Q: The target is a DinB family protein from unclassified Chloroflexota: MVARAGHRLRGAPTAGATMTKAGSTEADDLEQLLRGLQEAHESLVEALKGADQERFAEQDGGDSGKAIIERTSDDVNFYYGRLAARAISLPQPPCVQRADFSSLREAVAALQVAHRRFTNLLHDLTPKDLARQAADPELGSYTMRQILEMATSHYALRAQQLAEVQRGTAPAGS

The starting minibinder is: MRRRRRTATAPQFLAVLVALPPGEHYVLNASEATVRRWLRRFVGDDLRYEVEVDEDGRVILRRR

Backbone model:
């Protein structure tokens, strides 16, 4: 009696491309994308605020919570920020210091600052901008829509990774 | 069923990473090289994801 594995991902979205309502599609899409991005960011911040400060830098067979959030901050500042600016022909964002957090509190603040820098690039974004593209030298071209979707999913992934690390390094875990 | 398999994209890959539970796997319609580049870019080298190719040549993302 084996085999219930693999059930969880088969239901990947099959949303019909033709189901877009007339008259409200592009503006609604942009607003939903920005809202989803903000919600995913806020979820990660809340997870981080709840993390165990004394174990923030501890590793247990993988990245520490510290490393996960430092990478998240750098990805927002240097990967998504650069892709987004290129897609809409803005100047590249200023170089900021690579993340190297001394504490959980510093990590929370820096992640919020990184997100604010990113969303500031999007301030004047219009629905038509969602189709504009930027190239990643290694991975190919992405639309602005895809950049926002990727950043949103990436925040969600980091929240899951943080939660897993916090459970996996707990002394009483199970 | 006879629809052309859609080539996976980076947004879909990230969505799969978010949804894939420990101990599970997912078959991706992308080359092994592409999936390994995505893992390096989005996850890093030290996370609990593995890439393998099955006996039919399909690329599998596995979560430990």
């Amino acid at each position: 009696m084996v085999a219930r594995a693999g059930h969880r991902l088969r239901g990947a979205p099959t949303a019909g491309a033709t189901m877009t309502k007339a008259g409200s599609t592009e503006a609604d899409d942009l607003e939903q994308l920005l809202r989803g991005l903000q919600e995913a960011h806020e979820s990660l911040v809340e997870a981080l605020k709840g993390a165990d400060q004394e174990r923030f830098a501890e590793q247990d067979g993988g990245d520490s919570g510290k490393a996960i959030i430092e990478r998240t901050s750098d990805d927002v500042n240097f990967y998504y920020g650069r892709l987004a600016a290129r897609a809409i022909s803005l100047p590249q964002p200023p170089c900021v210091q690579r993340a190297d957090f001394s504490s959980l509190r510093e990590a929370v603040a820096a992640l919020q600052v990184a997100h604010r820098r990113f969303t500031n690039l999007l301030h004047d974004l219009t629905p038509k901008d969602l189709a504009r593209q930027a190239a990643d030298p290694e991975l190919g071209s992405y639309t602005m829509r895809q950049i926002l979707e990727m950043a949103t999913s990436h925040y969600a992934l980091r929240a899951q990774q943080l939660a897993e690390v916090q459970r996996g390094t707990a002394p009483a875990g199970s | 069923m006879r629809r052309r398999r859609r080539t996976a994209t980076a947004p879909q890959f990230l969505a799969v990473l978010v949804a894939l539970p420990p101990g599970e796997h997912y078959v991706l319609n992308a080359s092994e090289a592409t999936v390994r580049r995505w893992l390096r870019r989005f996850v890093g080298d030290d996370l609990r994801y593995e890439v393998e190719v099955d006996e039919d040549g399909r690329v599998i993302l596995r979560r430990r």

A: Every structure and binding effect described here is computed, not measured.

Q: Tell me if V43Y + R63H compromises binding.

A: Yes, predicted binding is badly compromised. Binder Y43 rests against target L157 and Q161, but H63 lacks the old salt bridge to target E164, and binder R41 and F42 lose some packing. The bulky tyrosine may unsettle its neighbors in the second helix.

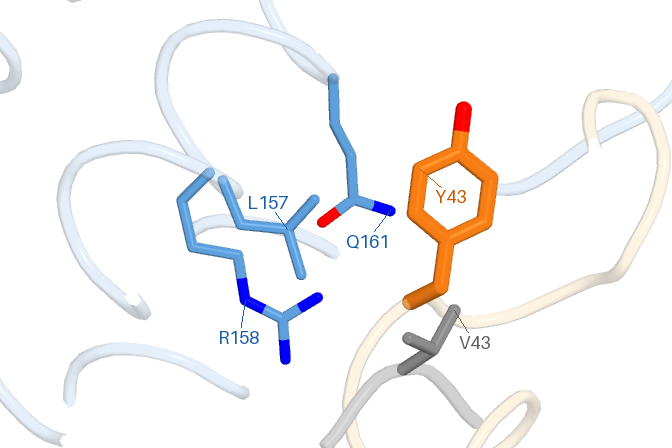
V43Y beside target L157, R158 and Q161, with the old side chain gray, the new one orange and target residues blue. Only one of the repeated predictions is pictured each time, with dashes for its possible hydrogen bonds; the description keeps to bonds found in a majority of the models.

Q: How would you describe the impact of L17I + F42N + L47F + R48T?

A: Strongly negative, most likely, with no reliable bound arrangement predicted. Binder F42 normally nestles among target Y79, L139, M150 and H154, a largely hydrophobic patch that a small, polar asparagine probably fills poorly. The other mutations may contribute.

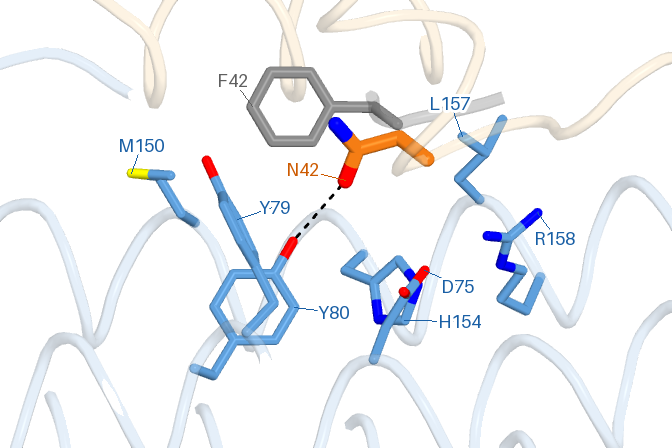
F42N among target Y79, M150, H154 and R158.

Q: Would P11M + L14M + P21T + R40S leave it binding any differently?

A: Yes, far more weakly by prediction, and its placement becomes uncertain. In the binder's first helix, P11 ordinarily meets target Q146 and M150, while L14 meets target M150 and H154. Flexible methionines may match that surface less well.

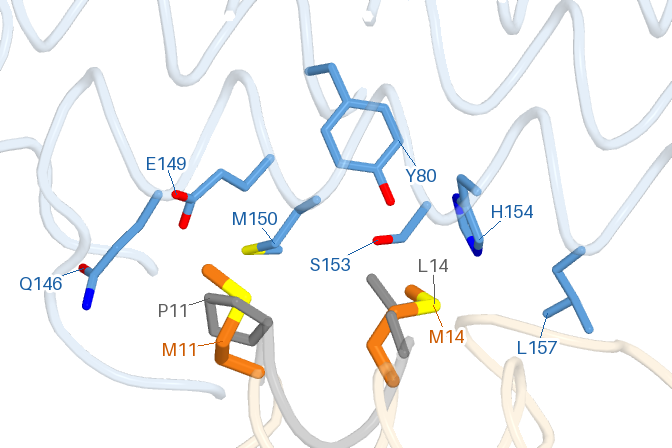
L14M and P11M near target Q146, M150 and H154.

Q: Is the W38I + F42I version a better binder?

A: No, it is predicted to be much poorer, with no dependable pose. Both original rings touch target L139. Isoleucine is also hydrophobic, which suggests that size and shape matter too.

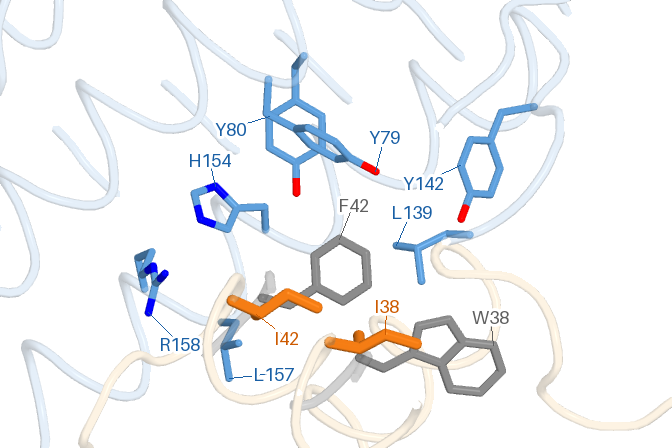
F42I and W38I near target Y79, L139 and H154.

Q: Does L14Y + V16I + H25D + F42E still hold onto the target as well?

A: No, its modelled hold is far weaker, and it cannot be placed reliably. Binder L14 and F42 both cover target M150 and H154, where extra bulk or a buried charge could be costly.

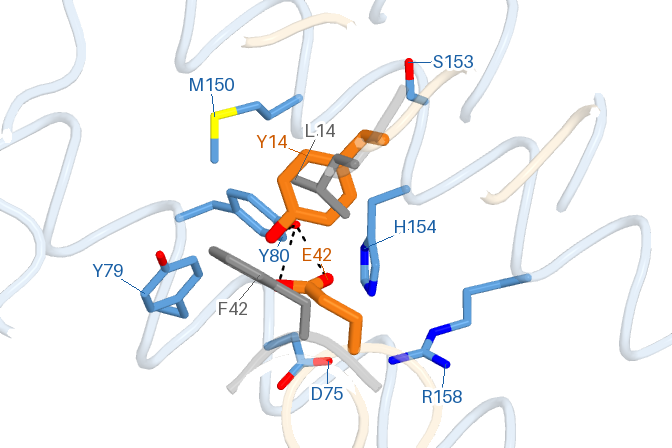
F42E and L14Y near target Y79, M150 and H154.

Q: Tell me if T7L + D45P compromises binding.

A: It doesn't; predicted binding strengthens, and this replaces the start as the working design. In the loop after the second helix, P45 leans on target D63, whereas D45 had no lasting contact. Binder L47 gains packing on target G61 and G62 and a backbone hydrogen bond to G61. Position 7 has no stable contact either way, so proline plausibly helps by shaping the loop, though it is not tried alone.

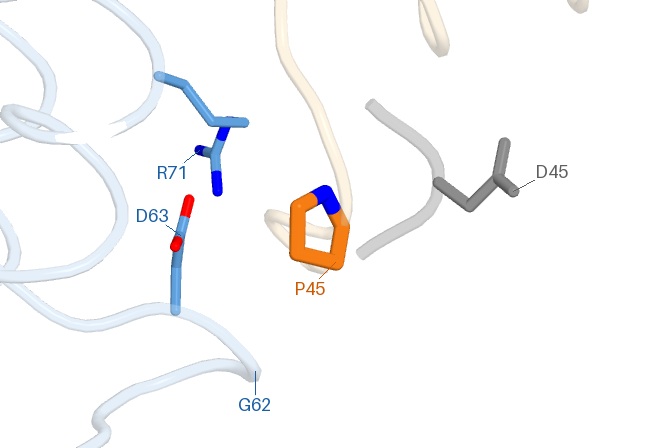
D45P beside target G62, D63 and R71.

Q: What is the impact of P11Y + F42Q?

A: Very negative, most likely, with no trustworthy pose predicted. Compact binder P11 fits against target Y142, Q146 and M150, where tyrosine may be too large. Glutamine also removes the ring at binder position 42.

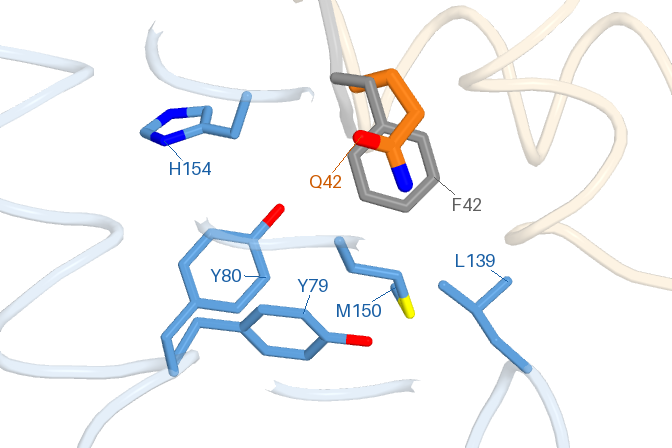
F42Q among target Y79, L139, M150 and H154.

Q: Would P45N + R48T bind any differently from the working design?

A: Yes, more weakly, by prediction. Binder N45 makes a backbone hydrogen bond to target D63, but T48 gives up salt bridges to target D60 and E164. The loop's backbone bond to target G61 also disappears, suggesting looser anchoring.

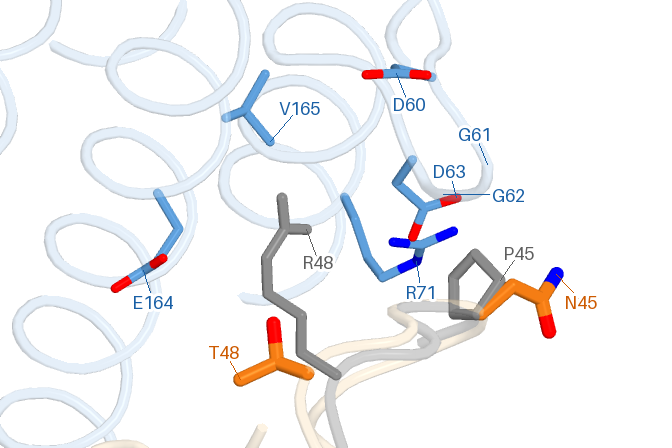
R48T and P45N near target D60, D63 and E164.

Q: Is R41Y + F42L a better binder than the working design?

A: No, it is predicted to be poorer. Binder position 41 trades its salt bridge with target D75 for contacts with target E138 and L139. Binder L42 still reaches the hydrophobic patch, but loses packing on target H154 and backbone bonds to target H154 and R158.

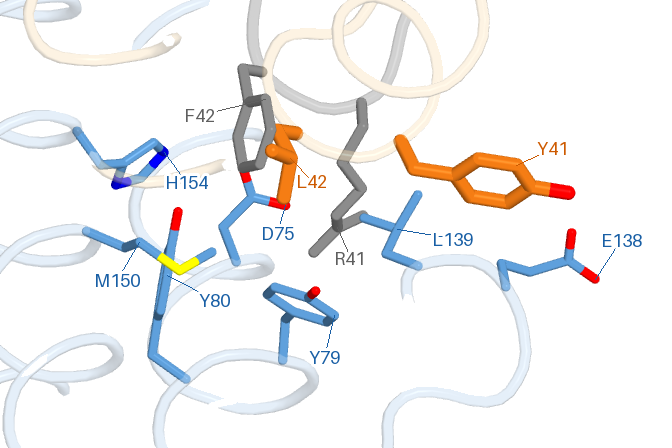
F42L and R41Y near target D75, E138, L139 and H154.

Q: Does the P11R + V18G variant hold on as well as before?

A: No, it is expected to hold far less well, and its position is unresolved. Binder V18 normally sits against target S153, A156 and L157. Glycine removes that side chain and may weaken the helix, while arginine puts a long, charged group in proline's place.

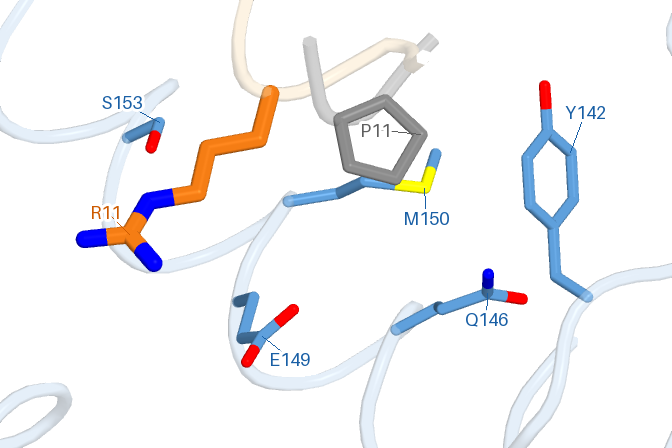
P11R near target Y142, Q146 and M150.

Q: Tell me if Q12E + L47A compromises binding.

A: Yes, predicted binding suffers. Binder A47 loses leucine's contacts with target G61 and G62, and neighboring R48 loses its hydrogen bond to the backbone of target D60. Position 12 has no persistent contact, so the loop is the likelier cause.

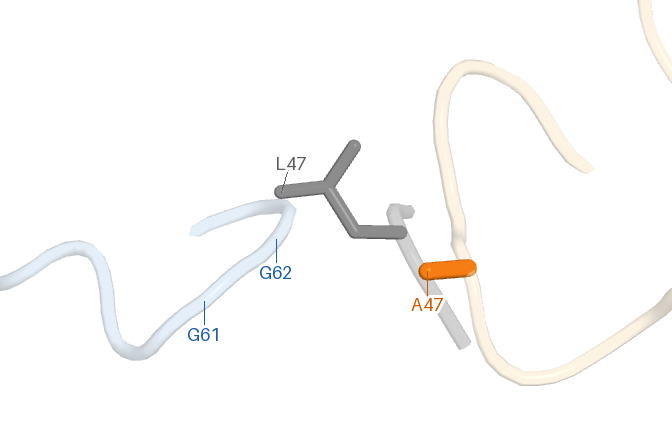
L47A beside target G61 and G62.

Q: How would you describe the impact of L14R + V43A?

A: Sharply negative, most likely; the prediction finds no convincing pose. Arginine brings charge to leucine's seat on target M150 and H154. Binder V43 bonds to target R71, R158 and Q161 through its backbone, so those contacts don't directly explain any cost of alanine.

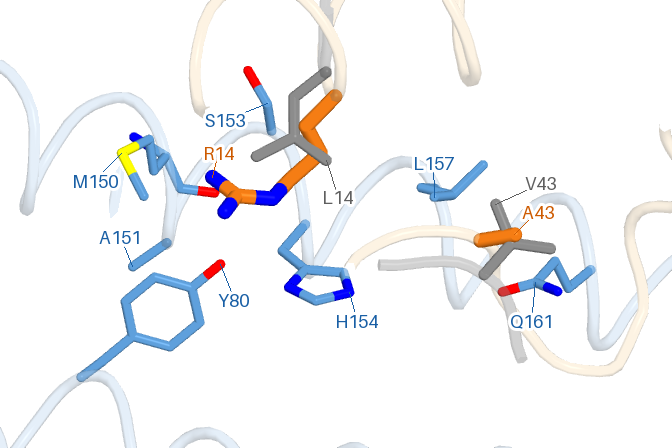
L14R and V43A, laid onto the earlier design's pose, near target M150, H154 and Q161.

Q: Would L14P + P45V bind any differently?

A: Yes, modelled binding is weaker, and the binder shifts. Its V45 engages target G62 and D63, but position 14 leaves target M150 and H154 for L139, and binder R41 swaps target D75 for E138. Proline may distort the first helix.

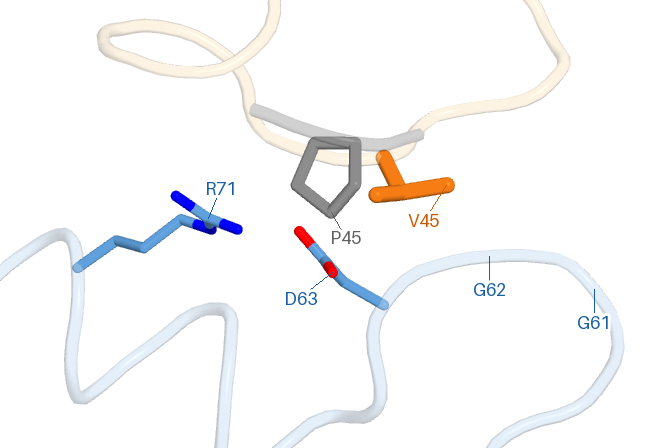
P45V beside target G62, D63 and R71.

Q: Is the A10R + R37H + R41P + V43L version better?

A: No, it is computed to bind much more poorly, without a clear pose. Arginine may crowd the spot where binder A10 meets target Y142 and M150. Proline removes the charge that pairs with target D75 and could disrupt the second helix.

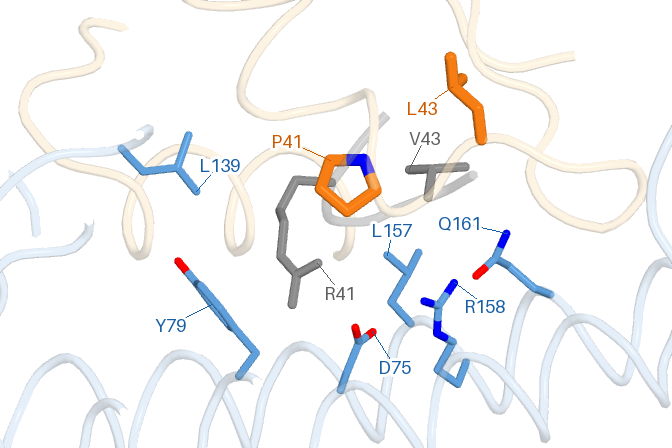
R41P and V43L, laid onto the earlier design's pose, near target D75, Y79 and Q161.

Q: Does L14F + D46N still hold on as well?

A: No, its predicted hold is far weaker. Binder F14 keeps target M150 and H154 and adds S153 and L157, but binder V18 loses L157, perhaps displaced by the ring. Binder N46 lacks aspartate's hydrogen bond to target Q161, and the loop loses its backbone bond to target G61.

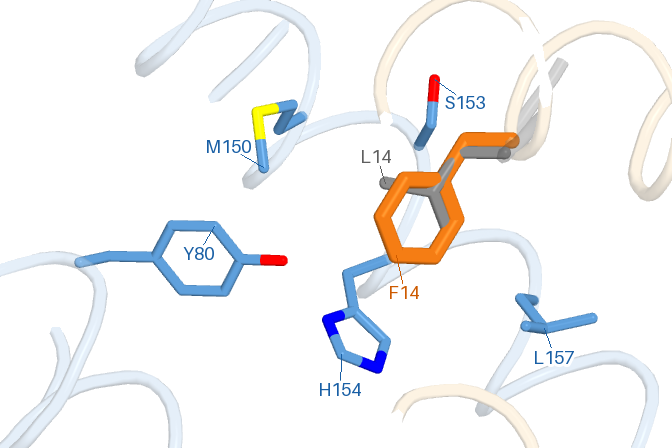
L14F among target M150, S153, H154 and L157.

Q: Tell me if A8S + Y49R compromises binding.

A: It doesn't; predicted binding improves, and both mutations join the working design. Binder Y49 only grazed the surface, whereas R49 lies against target L157, hydrogen-bonds to Q160 and forms a salt bridge with E164. These gains probably outweigh the loop's lost hydrogen bonds to target D60 and G61. Binder S8 has no consistent partner.

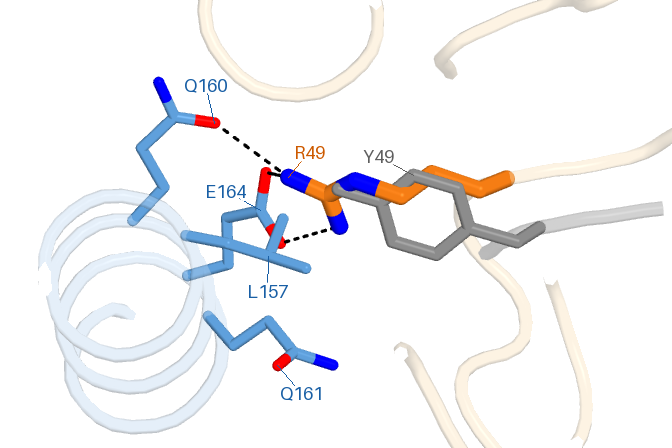
Y49R near target L157, Q160 and E164.

Q: What is the impact of A15K + L17A + W38L + L47P?

A: Positive, according to the prediction, so all four carry forward. Binder K15 gains a salt bridge to target E149, A17 and P47 keep contact with target L157 and G61 respectively, and position 38 still just brushes target L139. The pose shifts, taking binder R49 off target L157 but bringing binder S8 against the target strand at L139, G140 and S141. No single mutation can be credited.

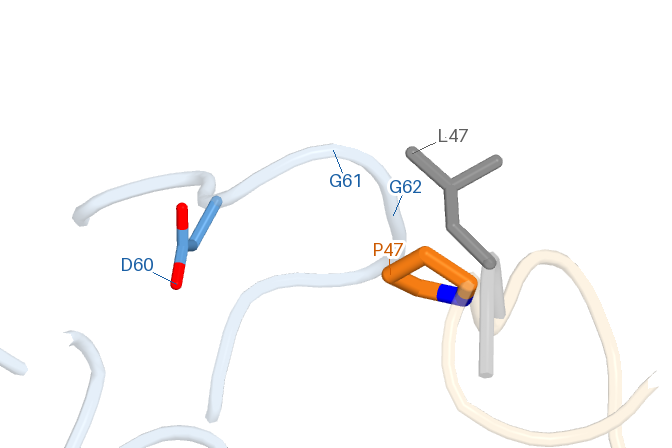
L47P beside target D60, G61 and G62.

Q: Would S8F + A10S + R41Y + R48H bind any differently from the working design?

A: Yes, far more weakly by prediction. Binder F8 loses serine's strand contacts, while Y41 and H48 forfeit salt bridges to target D75 and D60. The binder moves, and new contacts, including a hydrogen bond from its S10 to target Y142, apparently cannot compensate.

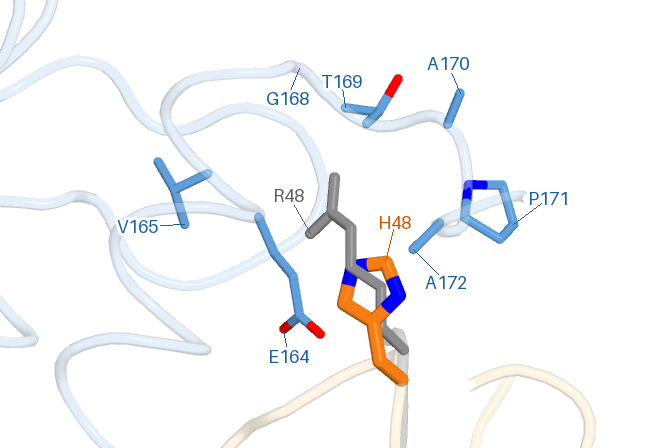
R48H near target E164 and P171.

Q: Which design is best overall?

A: The one carrying T7L + A8S + A15K + L17A + W38L + D45P + L47P + Y49R, which has a confidently modelled interface and is predicted to bind far better than the start: MRRRRRLSTAPQFLKVAVALPPGEHYVLNASEATVRRLLRRFVGPDPRREVEVDEDGRVILRRR

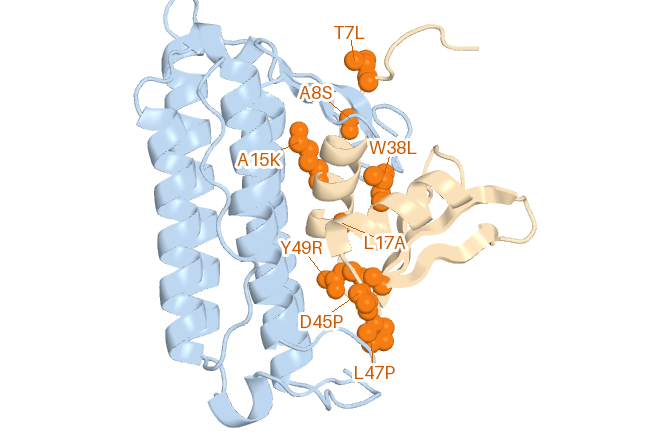
The final complex, with the target pale blue, the binder pale orange and side chains that differ from the start as orange spheres.

Q: What does this target want from a binder?

A: The predictions favor a closely fitted hydrophobic center: binder P11, L14 and V18 along the target helix from Q146 to L157, and F42 against target Y79, L139, M150 and H154, with binder V43 alongside. Every variant altering these positions fares worse, though always with more than one mutation.

Around that center, they favor positive side chains facing acidic ones: binder K15, R37, R41 and R48 pair with target E149, E138, D75 and D60 respectively, and binder R49 and R63 with target E164. They also favor a small hydrogen-bonding residue at binder position 8 beside target S141, and prolines at 45 and 47 against the target loop from G61 to D63.

They argue against polar or charged replacements in the center, extra bulk at binder positions 11, 14 and 43, new prolines or glycines within the helices, and giving up the surrounding salt bridges.